Recognition of a Bacillota N-acetyltransferase by an antibody Fv

An isoleucine on the amino-terminal helix of the target, an N-acetyltransferase from Bacillota, lies at the centre of this site, where loops from both chains of an antibody Fv converge. All structures and binding outcomes described here are computed rather than measured.

Target sequence: MSDAIREILSFGFNQLGSVRIQAFVCTENVASTEILKKFKFKEEGCLRQFECHSVTGECKDMWVYGLLNTEFQK

Starting design: VH: DVKLVESGGGLVKLGGSLKLSCAASGFTFSNYFMSWVRQTPEKRLELVAVILNIEGLMYYPDTVKGRFTISRDNAQNTLYLQMSSLKSEDTALYYCARFGLGLPLIFDYWGQGTTLTVSS VL: DVVMTQTPLSLPVSLGDQASISCRSSQSLVDSDGDNLLHWYLQKPGQSPKLLIYKASNRFSGVPDRFSGSGSGTDFTLKISRVEAEDLGVYFCSQSAVLPLTFGGGTKLEIK

Modelled complex:
């Protein structure tokens, strides 16, 4: 796991003052979900047909992942 | 085939502004972390900005922080770089670059670049 | 910022020779998972950079096995066992252990 990604997350929490950071990830994108799980993001649901292609109209289901500031391990 | 095509470069005066675009195709753009990297006239490569596919997460080196803004439009498969307060040292060939899936912060594809020249 | 120093700056070779390029970093590139976050790119004449080796020693997809990477910590080496014409260009090392990501100054592999 890249320590550099941990720094970007820390920056997001500290500078933005965010209580929470969230991500929407295509359900088929295993690489991104593995990164999210490694940083202890919690899967909070599935948004059906959430992201649609502007040309073809094809829509994809998206996982919703969230990480609270209090859960983040610096 | 993966394709990244940068556009919007040109000649700009000191202190000016310019917006670069990068059209992406051949992959699911919204799945990837993206970046701008520049190559100076001396051929040095320098990171310009990083944008994750996680909400609100971007990174800028101190050399451009406060002057440049990276953004993306996942519906249009397009990456942007808004540049302002341009300096002579910003003269470079600007590449749109993709980080690999499973290879976080390791570039697996680069576009052809678009040239910015900052003149006095 | 982590300084990446490549040697030599220029490496003239004959086709079929072995080539060796060195990269040194100003601090360790080992991350908390134990990975050496040092990568190699080739920029052929008139082209953009392309990934060759990631995490010190792993060949990227489609990269011929005549390319090999080695090293750890602060000292890294890229070797080409038998140089071919398509291998000519500028080689850059890069690190992703510490932000900002930084690159070496490049090594130009050229025909002598």
């Amino acid at each position: 796991m890249s320590d550099a990604i941990r720094e970007i997350l820390s920056f997001g929490f500290n500078q933005l003052g965010s209580v929470r950071i969230q991500a929407f990830v295509c359900t088929e994108n295993v690489a991104s979900t593995e990164i999210l799980k490694k940083f202890k993001f919690k899967e909070e649901g599935c948004l059906r047909q959430f992201e649609c292609h502007s040309v073809t109209g094809e829509c994809k289901d998206m996982w919703v992942y969230g990480l609270l500031n209090t859960e983040f391990q610096k | 085939d993966v394709k990244l095509v940068e556009s919007g470069g040109g000649l700009v005066k000191l202190g000016g502004s310019l917006k670069l675009s990068c059209a992406a195709s051949g992959f699911t753009f919204s799945n990837y972390f993206m970046s701008w990297v520049r190559q100076t006239p001396e051929k040095r490569l320098e990171l310009v900005a990083v944008i994750l596919n996680i909400e609100g997460l971007m990174y800028y080196p101190d050399t451009v922080k406060g002057r440049f803004t990276i953004s993306r439009d996942n519906a249009q498969n397009t990456l942007y770089l808004q540049m302002s307060s341009l300096k002579s040292e910003d003269t470079a060939l600007y590449y749109c670059a993709r980080f690999g899936l499973g290879l976080p912060l390791i570039f697996d594809y680069w576009g052809q670049g678009t040239t910015l020249t900052v003149s006095s | 910022d982590v300084v990446m120093t490549q040697t030599p700056l220029s490496l003239p070779v004959s086709l079929g020779d072995q080539a060796s390029i060195s990269c040194r970093s100003s601090q360790s590139l080992v991350d908390s998972d134990g990975d050496n976050l040092l990568h190699w790119y080739l920029q052929k004449p008139g082209q953009s950079p392309k990934l060759l080796i990631y995490k010190a020693s792993n060949r990227f997809s489609g990269v011929p096995d005549r390319f090999s990477g080695s090293g750890s910590g602060t000292d890294f080496t890229l070797k080409i066992s038998r140089v071919e014409a398509e291998d000519l260009g500028v080689y850059f090392c890069s690190q992703s252990a510490v932000l900002p990501l930084t690159f070496g100054g490049g090594t130009k592999l050229e025909i002598k």

Numbering is sequential along each chain, without any antibody convention. In the starting model, the residues around target Ile8 are heavy-chain Leu52, Leu57 and Tyr59 and light-chain Leu99. The heavy chain also reaches a second helix and nearby strands, while light-chain CDR-L1 meets the target's amino terminus. The starting design is the first running best.

Round 1. Heavy-chain N31Y with light-chain L99T is predicted to bind far worse than the running best. Asn31 hydrogen-bonds to target Asn29 and Ser32, and Leu99 rests against target Ala4 and Ile8. The variant has no reliable pose, so its contacts are unknown. Either a bulky ring at a polar contact or a polar threonine at a hydrophobic one could be responsible.

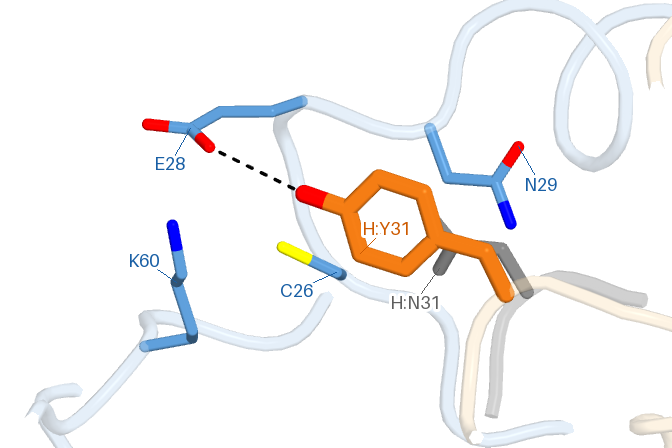
Heavy-chain N31Y near target Cys26, Glu28, Asn29 and Lys60, with the old side chain gray, the new one orange and target residues blue. Only one of the repeated predictions is pictured each time, with dashes for its possible hydrogen bonds; the text goes by what most predictions agree on, which may be fewer bonds.

Round 2. Binding is examined for heavy-chain L57F with light-chain S32Y, and the predicted result is a large loss. Leu57 fits among target Ile8, Leu9 and Ile21, while light-chain Ser32 hydrogen-bonds to target Asp3. With both replaced by aromatic residues, the Fv cannot be placed with confidence. Crowding is plausible at either position.

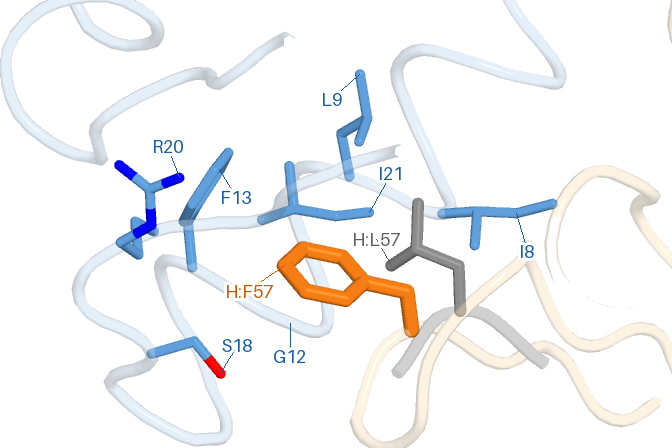
Heavy-chain L57F near target Ile8, Leu9, Gly12 and Ile21.

Round 3. Following heavy-chain N53W, the target is expected to be bound better than by the running best. Asn53, in CDR-H2, offers only a hydrogen bond to target Ser32. Tryptophan keeps a bond to that serine and spreads across target Ala23, Val25, Ile35 and Leu36, where strand meets helix. Covering this hydrophobic patch probably outweighs the loss of heavy-chain Glu55's hydrogen bonds to target Gln22 and heavy-chain Ile54's contact with target Leu36. The variant becomes the running best.

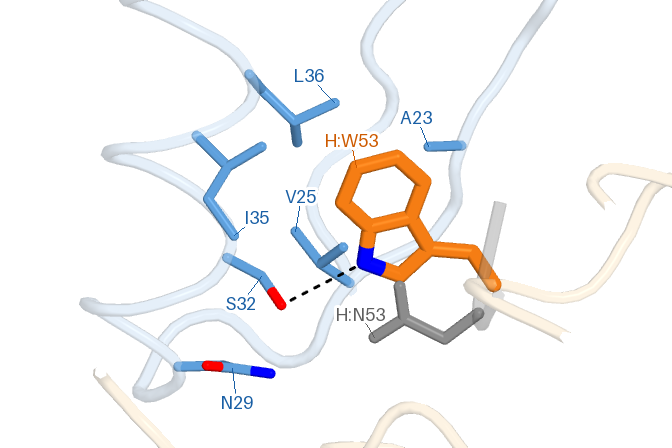
Heavy-chain N53W among target Ala23, Val25, Ser32, Ile35 and Leu36.

Round 4. Light-chain D31L has a large predicted consequence for complex formation: a loss. Asp31 sits close to target Asp3, so removing its charge might be expected to relieve repulsion, yet the leucine variant yields no dependable pose. The contacts do not explain this; the aspartate may help shape CDR-L1, or leucine may be ill-suited to such polar surroundings.

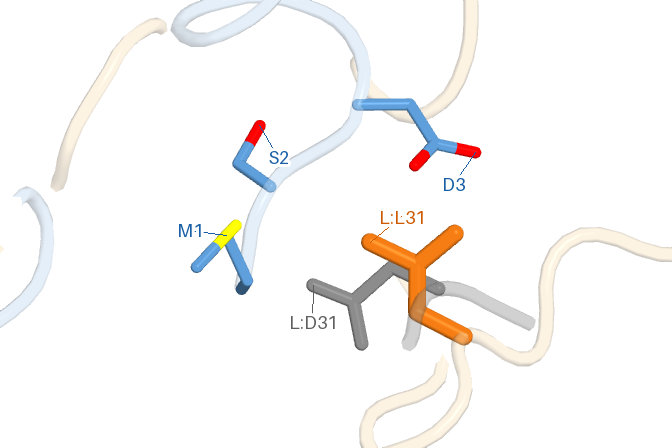
Light-chain D31L beside target Met1, Ser2 and Asp3.

Round 5. Relative to the running best, light-chain S32R seems in the model to disfavor complex formation. Arginine trades the serine's hydrogen bonds to target Asp3 for a salt bridge, but also brings its positive charge near target Arg6. Elsewhere, heavy-chain Asn74 loses a hydrogen bond to target Glu51. Repulsion from the neighbouring arginine may cancel the value of the new ion pair.

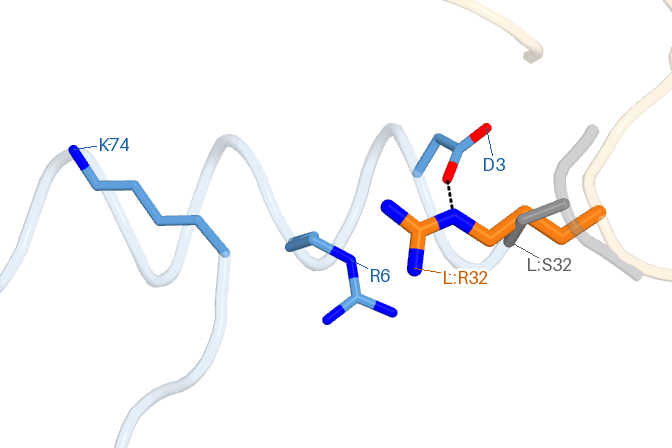
Light-chain S32R near target Asp3, Arg6 and Lys74.

Round 6. For binding to the target, heavy-chain I54R is predicted to be roughly neutral. Ile54 now only grazes target Gln22 and Phe24, and arginine merely brushes Gln22, while the bond from heavy-chain Asn74 to target Glu51 disappears. A position so lightly engaged appears to tolerate very different side chains. The running best is unchanged.

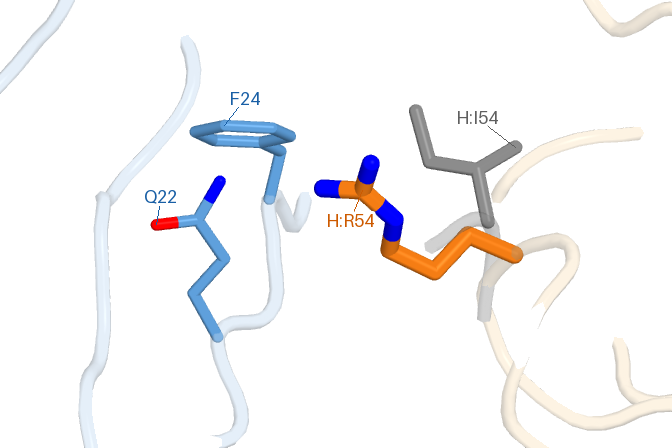
Heavy-chain I54R beside target Gln22 and Phe24.

Round 7. Compared with the running best, light-chain S32R/A97T is computed to bind worse. Arg32 again pairs with target Asp3 at the cost of approaching target Arg6, and the heavy-chain Asn74 bond is again lost. In CDR-L3, threonine skims target Asp3 and Ala4 just as alanine does, and offers no evident compensation.

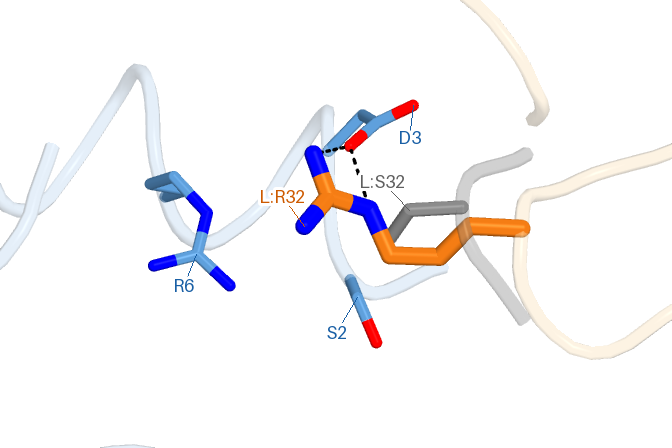
Light-chain S32R near target Ser2, Asp3 and Arg6.

Round 8. For heavy-chain L57G/L105Y, the predicted result is a large loss relative to the running best. Glycine gives up the leucine's hold on target Ile8, Leu9 and Ile21. In CDR-H3, Tyr105 hydrogen-bonds to the backbone of target Ala4 and shifts its packing from Ile5 to Ile8. Heavy-chain Phe33 moves from target Ile35 to Ile5, and CDR-H1 loses contact with target Cys26 and Lys60. The vacated hydrophobic space is a likely cost, although the tyrosine may share the blame.

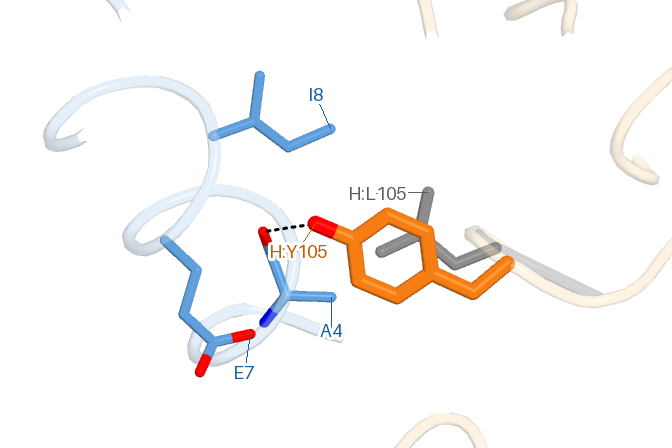
Heavy-chain L105Y near target Ala4, Glu7 and Ile8, with the old binder laid onto the new pose.

Round 9. Following heavy-chain L57M/G102N and light-chain S32R, the target is expected to be bound worse than by the running best. Met57 keeps target Leu9 and Ile21 and exchanges Ile8 for Ala23. Asn102, like the glycine, hardly reaches target Ala31. Arg32 once more lies by both target Asp3 and Arg6; since it is unfavorable alone, the result says little about the other mutations.

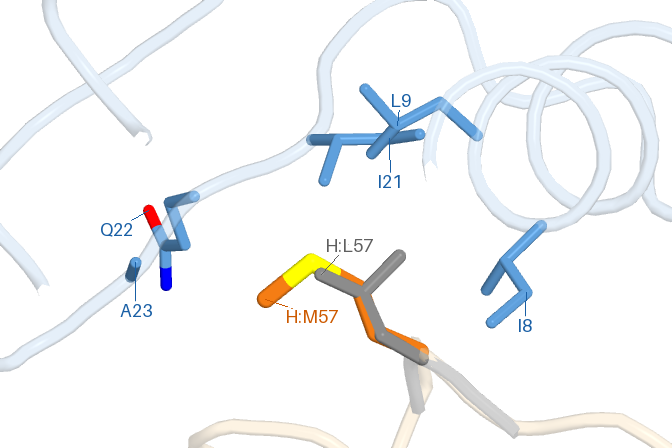
Heavy-chain L57M among target Ile8, Leu9, Ile21 and Ala23.

Round 10. Heavy-chain I54R with light-chain A97T/L99V has a clear predicted effect on complex formation: a gain. Arg54 now lies against target Phe24 and Phe50 and forms a salt bridge with Glu51. Thr97 makes a backbone-to-backbone hydrogen bond with target Ala4. Val99 gives up Ala4, keeps target Glu7 and Ile8, and hydrogen-bonds to Glu7 through its backbone. Heavy-chain Tyr60 and Lys65 gain target Phe11, and Leu105 gains Ile8, though Trp53 packs less against target Ser32. The shorter valine may let the helix settle closer, but no mutation can be credited separately. All three enter the running best.

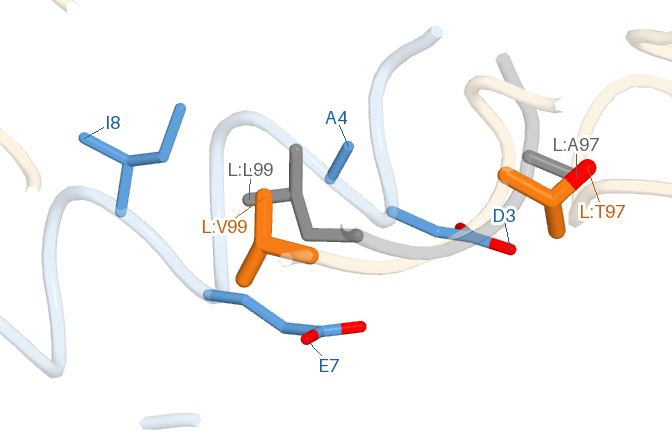
Light-chain A97T/L99V beside target Asp3, Ala4, Glu7 and Ile8.

Round 11. Relative to the running best, heavy-chain L57M with light-chain S32R seems in the model to disfavor binding. Met57 holds only target Ile21, releasing Ile8 and Leu9, and light-chain Val98 slips off target Glu7. Arg32 bonds with target Asp3 and touches Ser2, but presses against Arg6. Both thinner packing and charge repulsion could contribute.

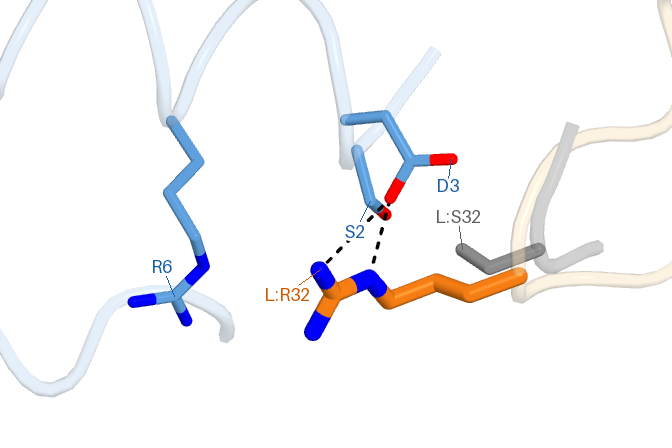
Light-chain S32R beside target Ser2, Asp3 and Arg6.

Round 12. For binding to the target, heavy-chain W53L/P104V with light-chain D31K is predicted to be severely detrimental. In the running best, Trp53 covers target Ala23, Ile35 and Leu36, Pro104 touches target Met1 and Ile35, and Asp31 hydrogen-bonds to the Met1 backbone. No credible pose remains. A smaller hydrophobic anchor, a looser CDR-H3 and a reversed charge are all possible causes.

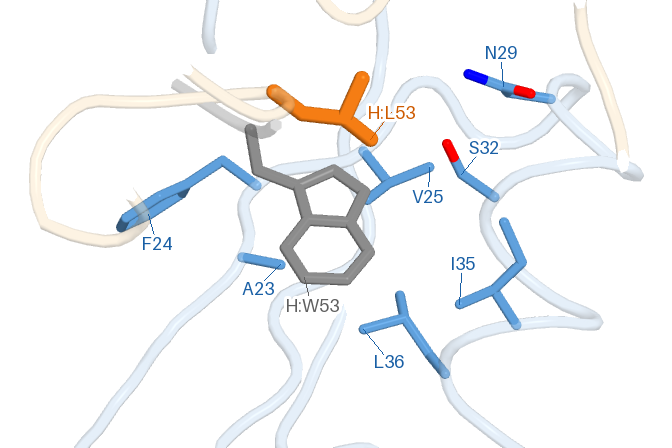
Heavy-chain W53L near target Ala23, Val25, Ser32, Ile35 and Leu36, with the variant laid onto the earlier design's pose.

Round 13. Compared with the running best, heavy-chain N31D with light-chain S96T/V99G is computed to bind far worse. Aspartate lacks the amide donor that Asn31 can offer target Asn29, and glycine removes the side chain lying against target Glu7 and Ile8. Ser96 has only marginal contact with target Ala4. The new pose is too uncertain to distinguish these effects.

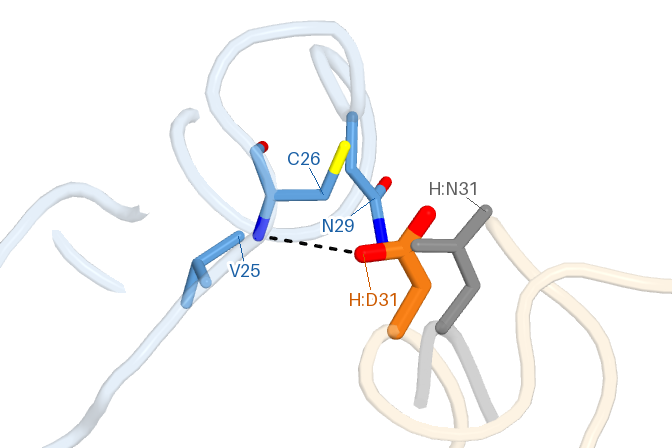
Heavy-chain N31D near target Val25, Cys26 and Asn29.

Round 14. Binding is examined for heavy-chain Y59S, and the predicted result is a loss. Tyr59 spans target Ile8 and Phe11, whereas serine reaches only Ile8. Heavy-chain Leu57 also releases Ile8, and Arg54 loses target Phe50 and its salt bridge to Glu51. In this setting, the ring appears to steady the placement of CDR-H2 as a whole.

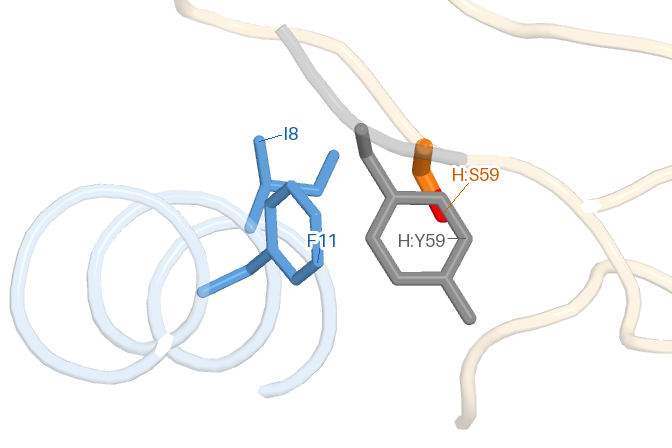
Heavy-chain Y59S beside target Ile8 and Phe11.

Round 15. Following heavy-chain M58L, the target is expected to be bound about as well as by the running best. Methionine is only on the fringe of target Ile8, Phe11 and Leu16, and leucine is similarly peripheral to Ile8 and Phe11. The exchange alters little at the interface and is not carried forward.

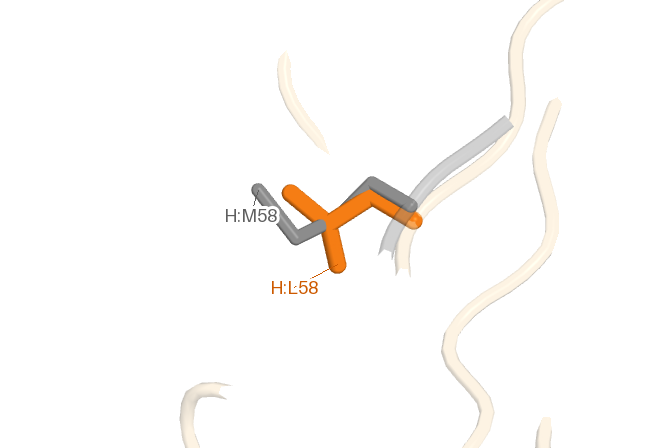
Heavy-chain M58L, with no target residue close enough to be drawn.

Round 16. Heavy-chain S30Q/N31P with light-chain D31S has a large predicted consequence for complex formation: a loss. Each replaced residue makes a hydrogen bond, Ser30 to target Glu51, Asn31 to target Asn29, and Asp31 to the target Met1 backbone. Proline also restricts the CDR-H1 backbone and cannot donate a hydrogen bond. Without a trustworthy pose, the damage cannot be apportioned.

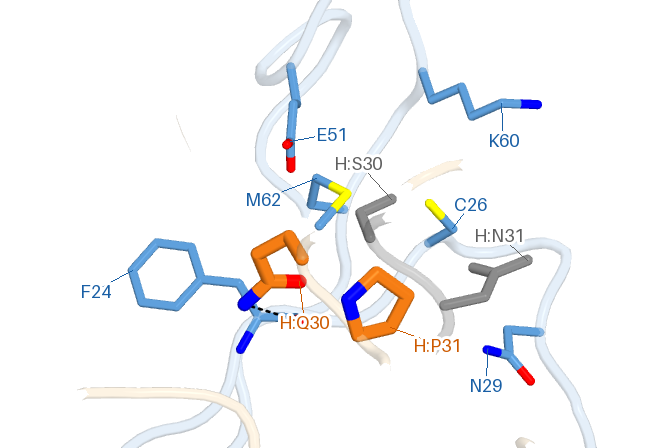
Heavy-chain S30Q/N31P near target Cys26, Asn29, Glu51 and Lys60.

Round 17. Relative to the running best, heavy-chain Y59S with light-chain S32R seems in the model to disfavor binding strongly. Target Phe11 loses the tyrosine as well as heavy-chain Tyr60 and Lys65, and Lys65 also loses a hydrogen bond to target Gln15. Arg32 pairs with target Asp3 but crowds Arg6. Light-chain Asp33 gains contact with target Met1, apparently too little to offset two mutations that are each unfavorable alone.

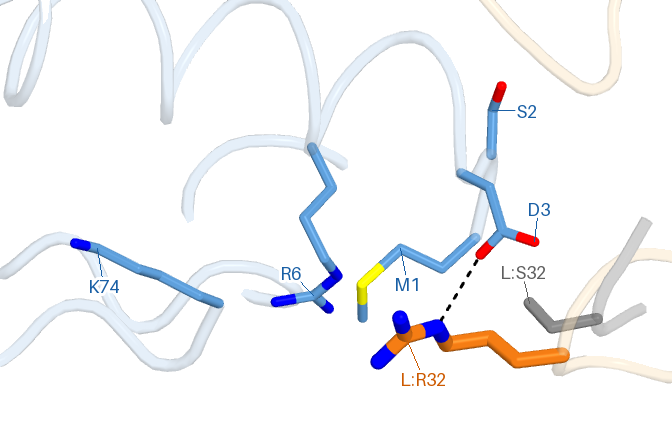
Light-chain S32R near target Met1, Ser2, Asp3 and Arg6.

Round 18. For binding to the target, heavy-chain L57M/Y59S is predicted to be beneficial. Met57 lies against target Leu9 and Ile21, leaving Ile8, while Ser59 retains Ile8 without Phe11. Heavy-chain Trp53 regains packing against target Ser32, and Arg54 turns from target Phe50 and Glu51 to Gln22; the bond from heavy-chain Lys65 to target Gln15 is lost. Because Y59S alone is unfavorable, the gain appears to depend on methionine, which is never tested alone. A flexible side chain beside a small one may let CDR-H2 reseat, though the contacts do not fully explain the result. Both mutations are kept.

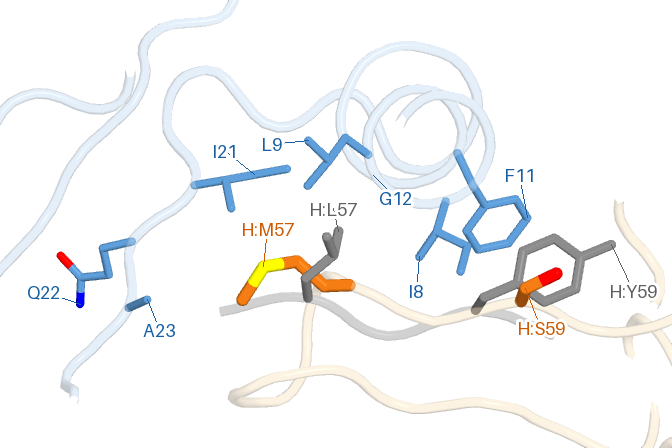
Heavy-chain L57M/Y59S near target Ile8, Leu9, Phe11, Ile21 and Gln22.

The best design overall carries heavy-chain N53W/I54R/L57M/Y59S and light-chain A97T/L99V. It has a confidently modelled interface and is predicted to bind far better than the starting design.

Final design: VH: DVKLVESGGGLVKLGGSLKLSCAASGFTFSNYFMSWVRQTPEKRLELVAVILWREGMMSYPDTVKGRFTISRDNAQNTLYLQMSSLKSEDTALYYCARFGLGLPLIFDYWGQGTTLTVSS VL: DVVMTQTPLSLPVSLGDQASISCRSSQSLVDSDGDNLLHWYLQKPGQSPKLLIYKASNRFSGVPDRFSGSGSGTDFTLKISRVEAEDLGVYFCSQSTVVPLTFGGGTKLEIK

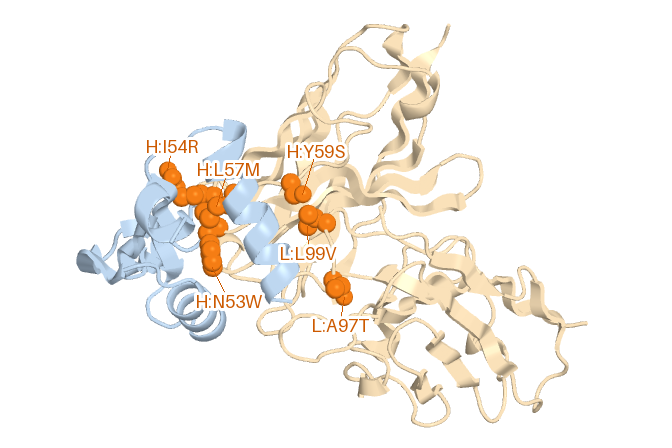
The whole final complex, with the target pale blue, the binder pale orange and side chains that differ from the start as orange spheres.

The predictions favor a hydrophobic core with small polar residues at its edges. Tryptophan at heavy-chain 53, covering target Ala23, Val25, Ile35 and Leu36 while bonding to Ser32, is the one gain isolated to a single mutation. The target's first helix, around Ile8, is held by heavy-chain Leu52, Pro104 and Leu105 and light-chain Val99, with heavy-chain Tyr60 and Lys65 against target Phe11. Heavy-chain 57 suits an aliphatic side chain directed at target Leu9 and Ile21, either leucine with Tyr59 or, better, methionine with Ser59. Heavy-chain 54 and 58 appear tolerant, and the Arg54 salt bridge is dispensable.

At the edges, the predictions favor keeping heavy-chain Ser30 and Asn31 for target Glu51 and Asn29, although both are varied only in combinations, and light-chain Asp31 and Ser32 at the target's amino terminus. They disfavor leucine at light-chain 31, and arginine at light-chain 32, where a salt bridge to target Asp3 comes with proximity to Arg6. Variants placing glycine at heavy-chain 57 or light-chain 99, or phenylalanine at heavy-chain 57, also fare poorly, though always alongside other mutations.